# Mutating a minibinder against a DUF721 domain-containing protein

The target, a DUF721 domain-containing protein from Chloroflexota: MAQLQITYLLRLGTQERWRRLCQEVAGSRREQFEASCQQAGITQVQIGLVQTLCGELMLVTLNMHEPQQTLRVLVSSERPFDRWLRAQLQAMLGWNMQDVLSDPQPDLIFDWRQ

The starting binder, 73 residues long: VESFPDPGSAEDRLAYALLRRLVPQYLRRASRAAKDGGEREAVRRLRDLARRIRRNGDAELLLEFFRLFQRLQ

Backbone model:
Amino acid sequence: MAQLQITYLLRLGTQERWRRLCQEVAGSRREQFEASCQQAGITQVQIGLVQTLCGELMLVTLNMHEPQQTLRVLVSSERPFDRWLRAQLQAMLGWNMQDVLSDPQPDLIFDWRQ
Amino acid sequence: VESFPDPGSAEDRLAYALLRRLVPQYLRRASRAAKDGGEREAVRRLRDLARRIRRNGDAELLLEFFRLFQRLQ
């Protein structure tokens, strides 16, 4: 069992959009989200938000068995939901899974060996 | 006016640590994105701030770093 932790600062003015995205993923898009997690081998997702004077930090924790396979799927999946989700995250965070692979945060690498 | 959180609070210490961990990643993103002399000057300022943050961890330096980065987006 391995864990990836992703921490990003929300772009200014996107807090409500982020909240709505989370609501959609937990509600009307839940089955699509669960199917994408299953395809990627993700067994658990935790999402937190921390208020700071610099803005809101998004904390995402992903659990999986095969981290390299999971990351490969997340950056390359052509499922319509996966393309949509990547576009949403890029718009709100500047987040790109390819950037994670190219410029890993220490927290993302830390769980690589577990 | 909001000040950076007092490091005595557990929540504030977590927020501070997370922001400080992001500084190198955000500097690299800004460096890759800079296209003109004004943006490159801002990246040089961000690099100086990042170096100072690493040495003494000043909360006001973190605020200045992320405010400057957000203006470049």

The site combined the target's strand and loop residues from I6 to L12 and from Q51 to L59 with a region running from L93 to D103. The starting binder met it mainly through helices 1 and 3, with A15, L18, L19, L22, Y26, L63 and F66 packing against largely nonpolar side chains.

All structures and binding effects here were computed, and only experiments could confirm them. Each variant was built on and compared with the template, the best design up to that point.

## R28->S

With R28->S, the binder likely ranked alongside the template. R28, in helix 1, had only grazed the target's D103 and P104, and serine made no lasting contact, so there was apparently little to lose.

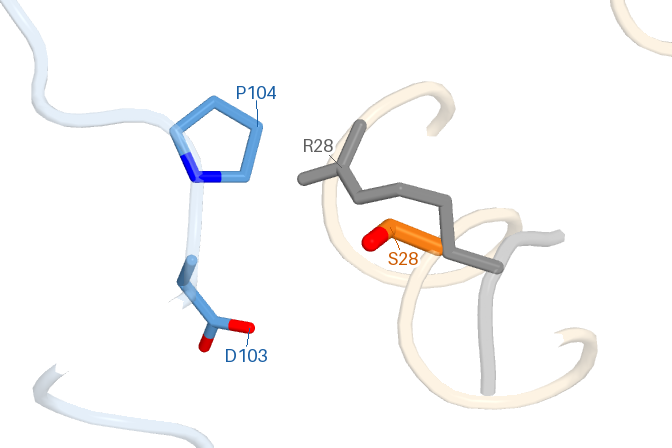
R28->S near target D103 and P104, with the old side chain gray, the new one orange and target residues blue. Each close-up shows one of several predicted models, with close polar atoms joined by dashes; the discussion ignores those that don't recur across predictions.

## Q25->R

Q25->R left predicted affinity essentially unchanged. The helix 1 glutamine had brushed the target's T7 and Y8. Arginine hydrogen-bonded to the T7 backbone, but that was not enough to displace the template.

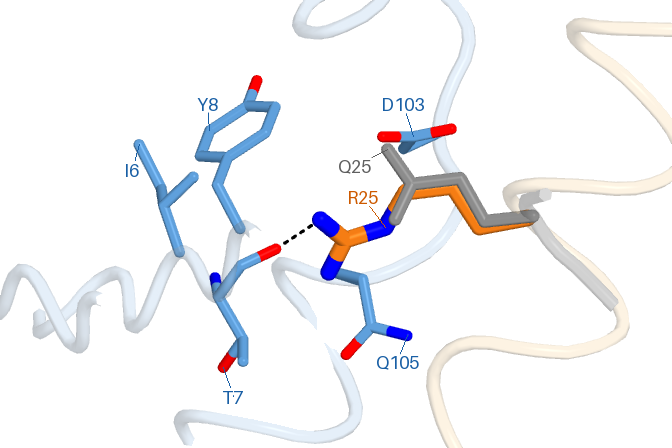
Q25->R with target T7, Y8 and D103.

## Q25->K

Q25->K probably brought a gain in affinity. Lysine also hydrogen-bonded to the target's T7 backbone, and in addition packed against Y8 and D103 and formed a salt bridge with D103. Arginine carries the same charge but had formed no such bridge, suggesting that the fit of the charged group mattered. This variant became the template.

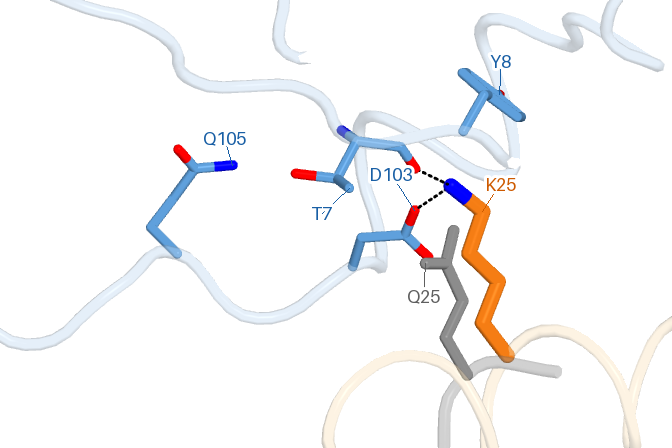
Q25->K with target T7, Y8 and D103.

## R29->M + R47->A

R29->M + R47->A sent predicted binding sharply up. In helix 1, R29 had made a salt bridge with the target's D99 and a hydrogen bond to the G94 backbone. Methionine gave up both and packed against Y8 and G94, perhaps suiting a spot where burying a charge was costly. Position 47, in helix 2, made no steady target contact either way, and binder F4 lost its packing on target L53. Both mutations were carried forward, though this variant could not separate their effects.

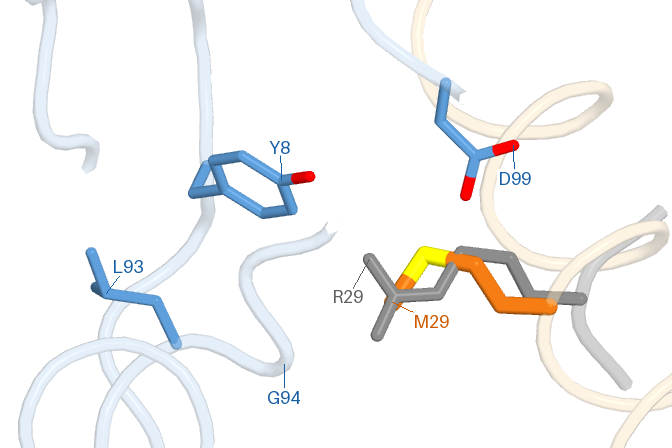
R29->M with target Y8, G94 and D99.

## L19->M + L22->F + K25->E + Q73->E

With L19->M + L22->F + K25->E + Q73->E, the binder likely ranked far below the template, and no reliable bound pose emerged. Previously, L19 had packed against the target's T52, C54 and L57, L22 against T7, and Q73 against R11. Reversing the charge of K25, the partner of target D103, was a plausible cause, but the reshaped hydrophobic side chains could also have contributed.

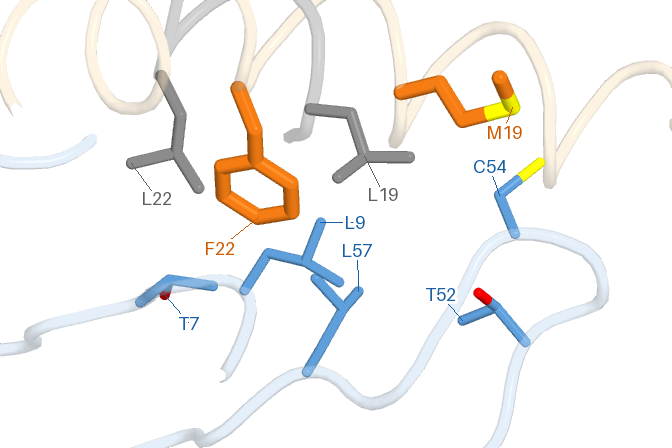
L19->M and L22->F with target T7, T52, C54 and L57.

## P5->R + D12->L + F69->V + Q70->H

P5->R + D12->L + F69->V + Q70->H raised predicted affinity. In helix 3, Q70 had only skimmed the target's L9 to L12, whereas histidine packed against L9 and L12 and hydrogen-bonded to the C54 backbone, as a ring with polar nitrogens can. V69 lightly touched target W95, while binder positions 5 and 12 stayed off the interface.

Elsewhere, binder K25 gained a hydrogen bond to the target's V100 backbone, Y26 packed on W95, and M29 on D99. H70 offered the most visible explanation, but was not tested alone. All four mutations entered the template.

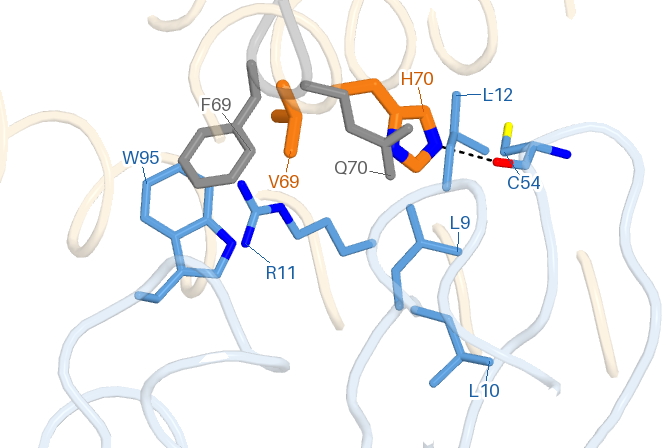
Q70->H and F69->V with target L9, L12, C54 and W95.

## V1->T + F4->Y + Y26->R + R32->H

V1->T + F4->Y + Y26->R + R32->H probably caused a large loss in affinity, and the complex could not be modelled with confidence. Binder V1 and F4 had held no steady contacts in the template. Y26, however, had packed on the target's L9 and W95 and hydrogen-bonded to the L9 backbone, while R32 had formed a salt bridge with D99. Replacing an aromatic ring with a charge among nonpolar neighbors may have been the main problem.

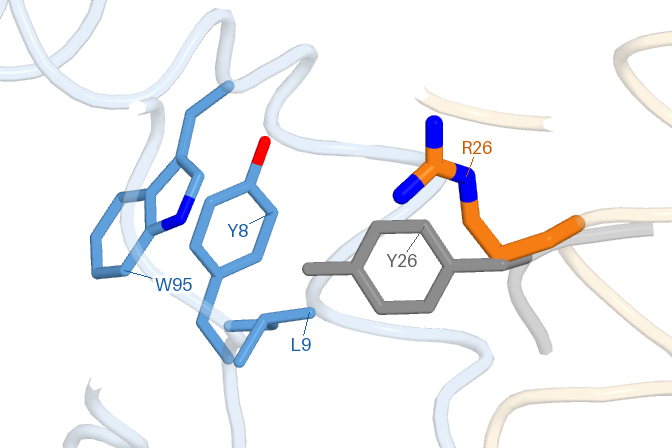
Y26->R with target Y8, L9 and W95.

## L63->V

L63->V took predicted binding down. The helix 3 leucine had packed against the target's L53 and C54, but valine only grazed C54. The shorter side chain probably could not reach across the gap, and new packing of binder Y26 on target Y8 did not compensate.

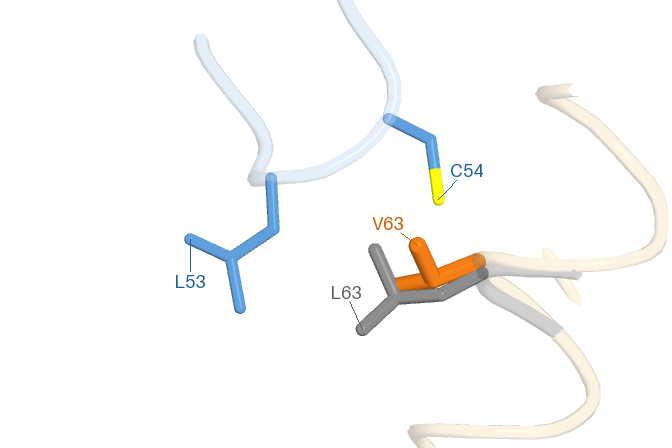
L63->V with target L53 and C54.

## G8->P + Q73->S

With G8->P + Q73->S, the binder likely ranked level with the template. Loop position 8 stayed clear of the target. At the binder's C terminus, Q73 had packed on the target's R11 and W95 and hydrogen-bonded to the L93 backbone; serine simply packed on G94 and W95. Binder V69 and L72 settled against W95 as A33 left it, and L22 reached target L57, possibly offsetting the losses.

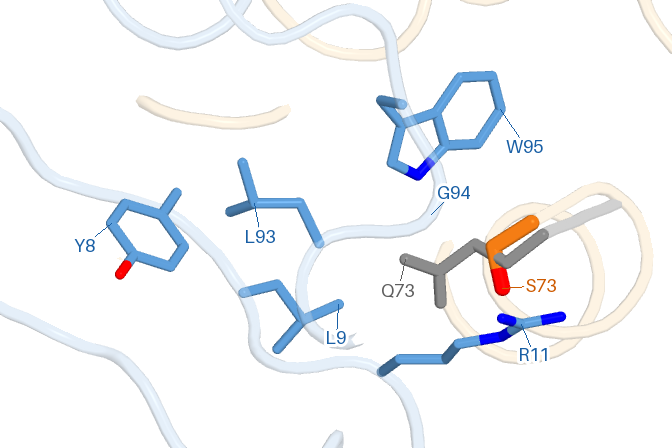
Q73->S with target R11, L93, G94 and W95.

## F66->Y

F66->Y kept predicted affinity about the same. Both rings packed from helix 3 against the target's L9 and C54, and the added hydroxyl showed no new interaction.

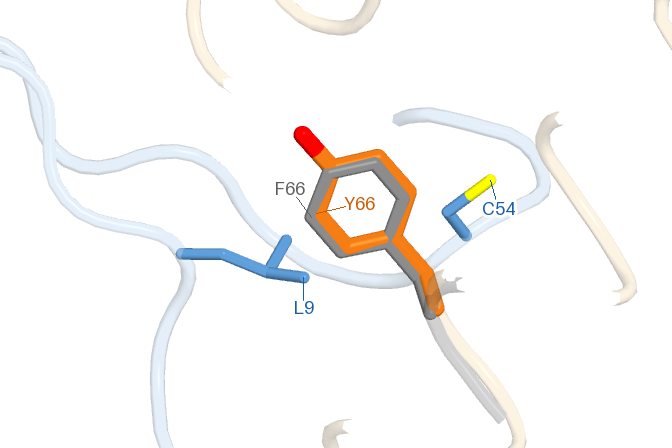
F66->Y with target L9 and C54.

## M29->R

M29->R probably cost a great deal of affinity. Methionine had by now come to pack against the target's W95, D99 and V100. Arginine kept only W95 and did not recover its earlier salt bridge. Binder K25 also lost its hydrogen bond to V100 and its packing on D103, and Q73 left target R11. This reversion isolated position 29, suggesting that methionine had driven much of the gain from R29->M + R47->A.

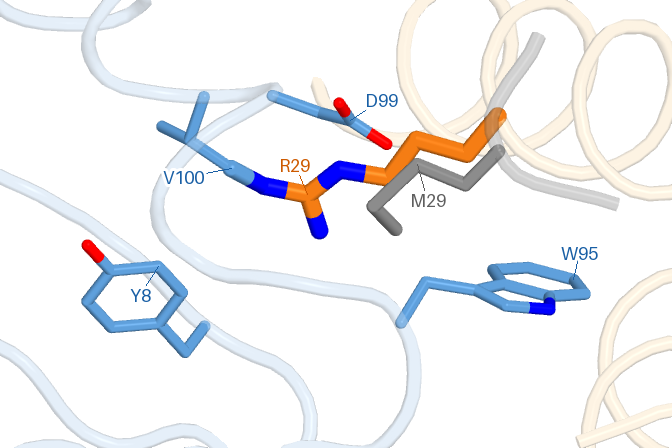
M29->R with target W95, D99 and V100.

## A15->N + L18->I + L22->E + H70->R

A15->N + L18->I + L22->E + H70->R pushed predicted binding far down. Polar contacts did appear: N15 hydrogen-bonded to the target's Q51 backbone, R70 to the L10 backbone as well as C54, and binder R28 formed a salt bridge with D103.

Packing thinned in several places, though. Where L18 had rested on target L57 and L59, isoleucine hardly reached L57. Binder L19 lost L57, R70 lacked histidine's packing on L9, and K25 lost V100. E22 still lay against T7, but now brought a charge to a largely nonpolar face. The new polar bonds apparently could not repay these costs, although no single mutation could be blamed.

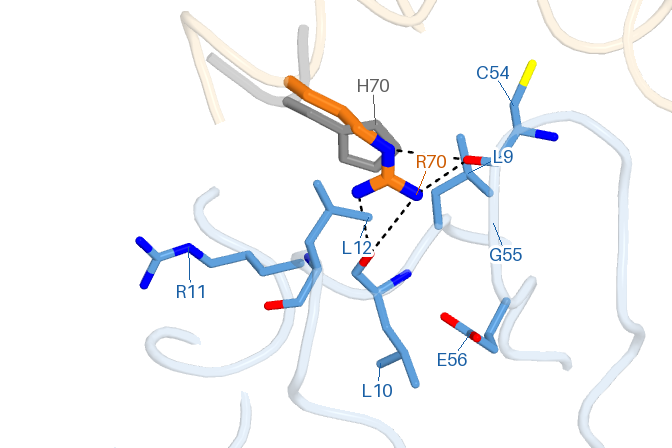
H70->R with target L9, L10, L12 and C54.

## R32->Q + Q73->N

With R32->Q + Q73->N, the binder likely stayed even with the template. Q32, in helix 1, gave up the salt bridge to the target's D99. N73 kept glutamine's contacts and added a hydrogen bond from its own backbone to target R11. Either the bridge was worth little or other changes made up for it.

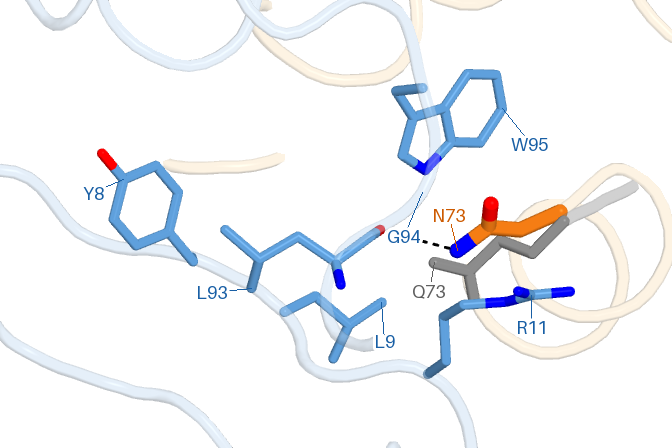
Q73->N with target R11, L93 and W95.

## F66->Y + Q73->S

F66->Y + Q73->S made little difference to predicted affinity. Y66 preserved the packing on the target's L9 and C54. S73 kept W95 but lost R11 and the L93 hydrogen bond, while binder V69 and L72 again packed on W95.

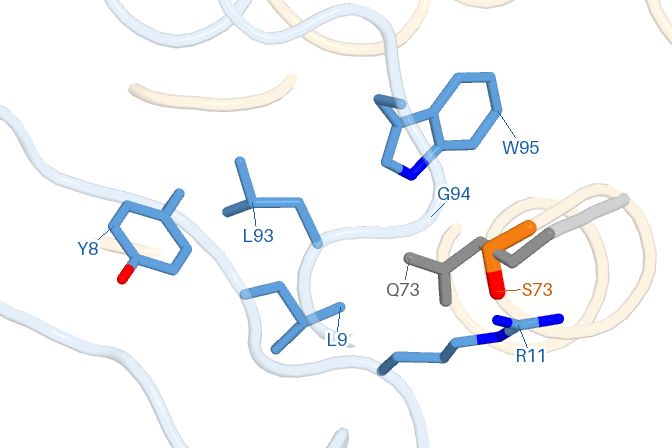
Q73->S with target R11, L93 and W95.

## K25->P + H70->G

K25->P + H70->G probably meant a severe loss in affinity, with no dependable pose. Proline could not supply lysine's bonds to the target's T7, V100 and D103, and glycine had no side chain to replace histidine's contacts with L9, L12 and C54. Both residues also tend to destabilize helices, so the binder's fold may have suffered too.

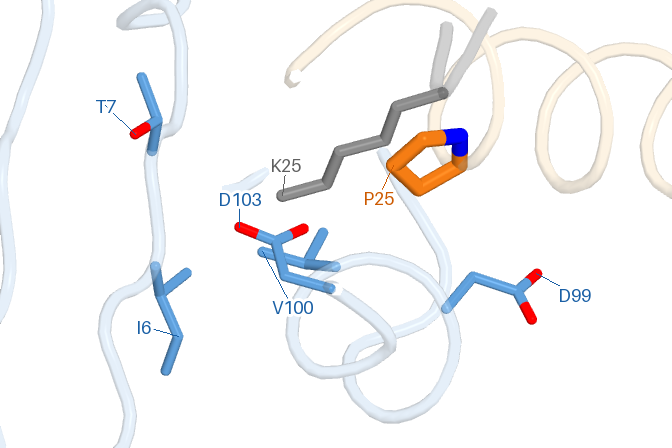
K25->P, laid onto the template's pose, with target T7, V100 and D103.

## Q73->S

Q73->S alone left predicted binding flat. Serine again kept only the target's W95, with binder V69 and L72 packing there as A33 withdrew. Glutamine's contacts with R11 and L93 therefore seemed dispensable, at least when neighbors could adjust.

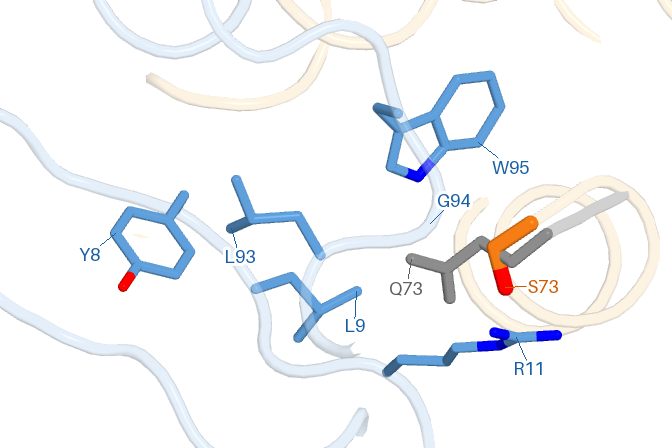
Q73->S on its own, with target R11, L93 and W95.

## M29->K

With M29->K, the binder likely ranked below the template. Lysine packed on the target's W95 and D99 and formed a salt bridge with D99, but both it and binder K25 lost contact with V100. The drop was smaller than with arginine, perhaps because the bridge repaid some of the cost. Both results pointed to a preference for a nonpolar side chain here.

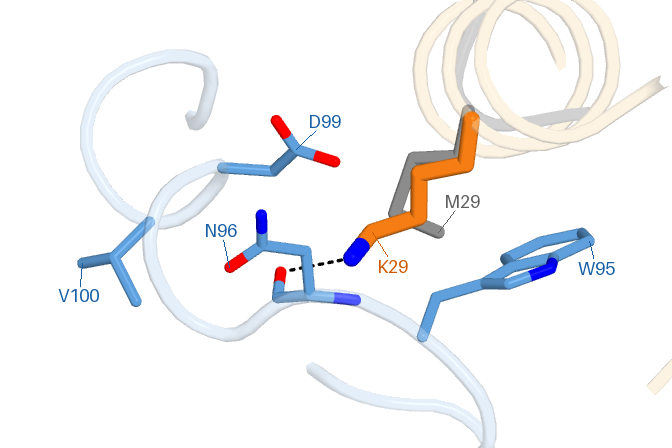
M29->K with target W95, D99 and V100.

## L62->M

L62->M held predicted affinity about where it was. Leucine and methionine alike only brushed the target's C54 from helix 3, consistent with a peripheral position.

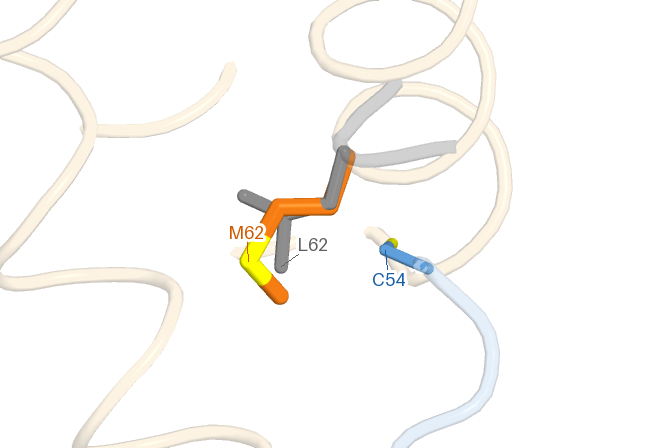
L62->M with target C54.

## The resulting design

The best design overall: VESFRDPGSAELRLAYALLRRLVPKYLRMASRAAKDGGEREAVRRLADLARRIRRNGDAELLLEFFRLVHRLQ

It carried P5->R + D12->L + Q25->K + R29->M + R47->A + F69->V + Q70->H. Its predicted binding was far better than that of the starting binder, and its interface was modelled with confidence.

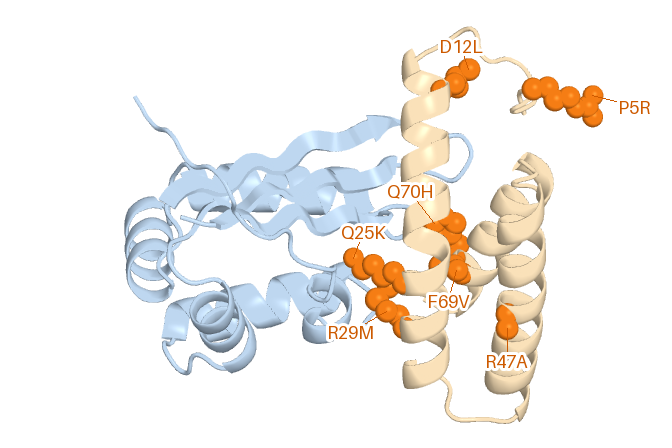
The final complex, with the target pale blue, the binder pale orange and the side chains that differ from the start as orange spheres.

## What this target wants from a binder

The predictions favored a nonpolar face with a few well-placed polar groups. Single mutations gave the clearest support to three binder positions: lysine at 25, reaching the target's T7, V100 and D103; methionine at 29, against W95 and V100; and leucine at 63, long enough to reach L53 and C54.

Combined mutations suggested, less firmly, keeping A15, L18, L19 and L22 against the target's T52, L57, L59 and T7, tyrosine at 26 against L9 and W95, and histidine at 70 for packing and a hydrogen bond to the C54 backbone. Position 66 accepted phenylalanine or tyrosine. Positions 28, 62 and 73 tolerated the substitutions tried, as did 32 when glutamine came with N73.

The predictions disfavored a positive charge at 29 and a shorter side chain at 63. Variants that placed new charges on the nonpolar face, reversed the charge at 25, or put proline and glycine into the contacting helices also fared poorly. An added hydrogen bond or salt bridge did not by itself ensure better predicted binding, especially when packing was lost along the way.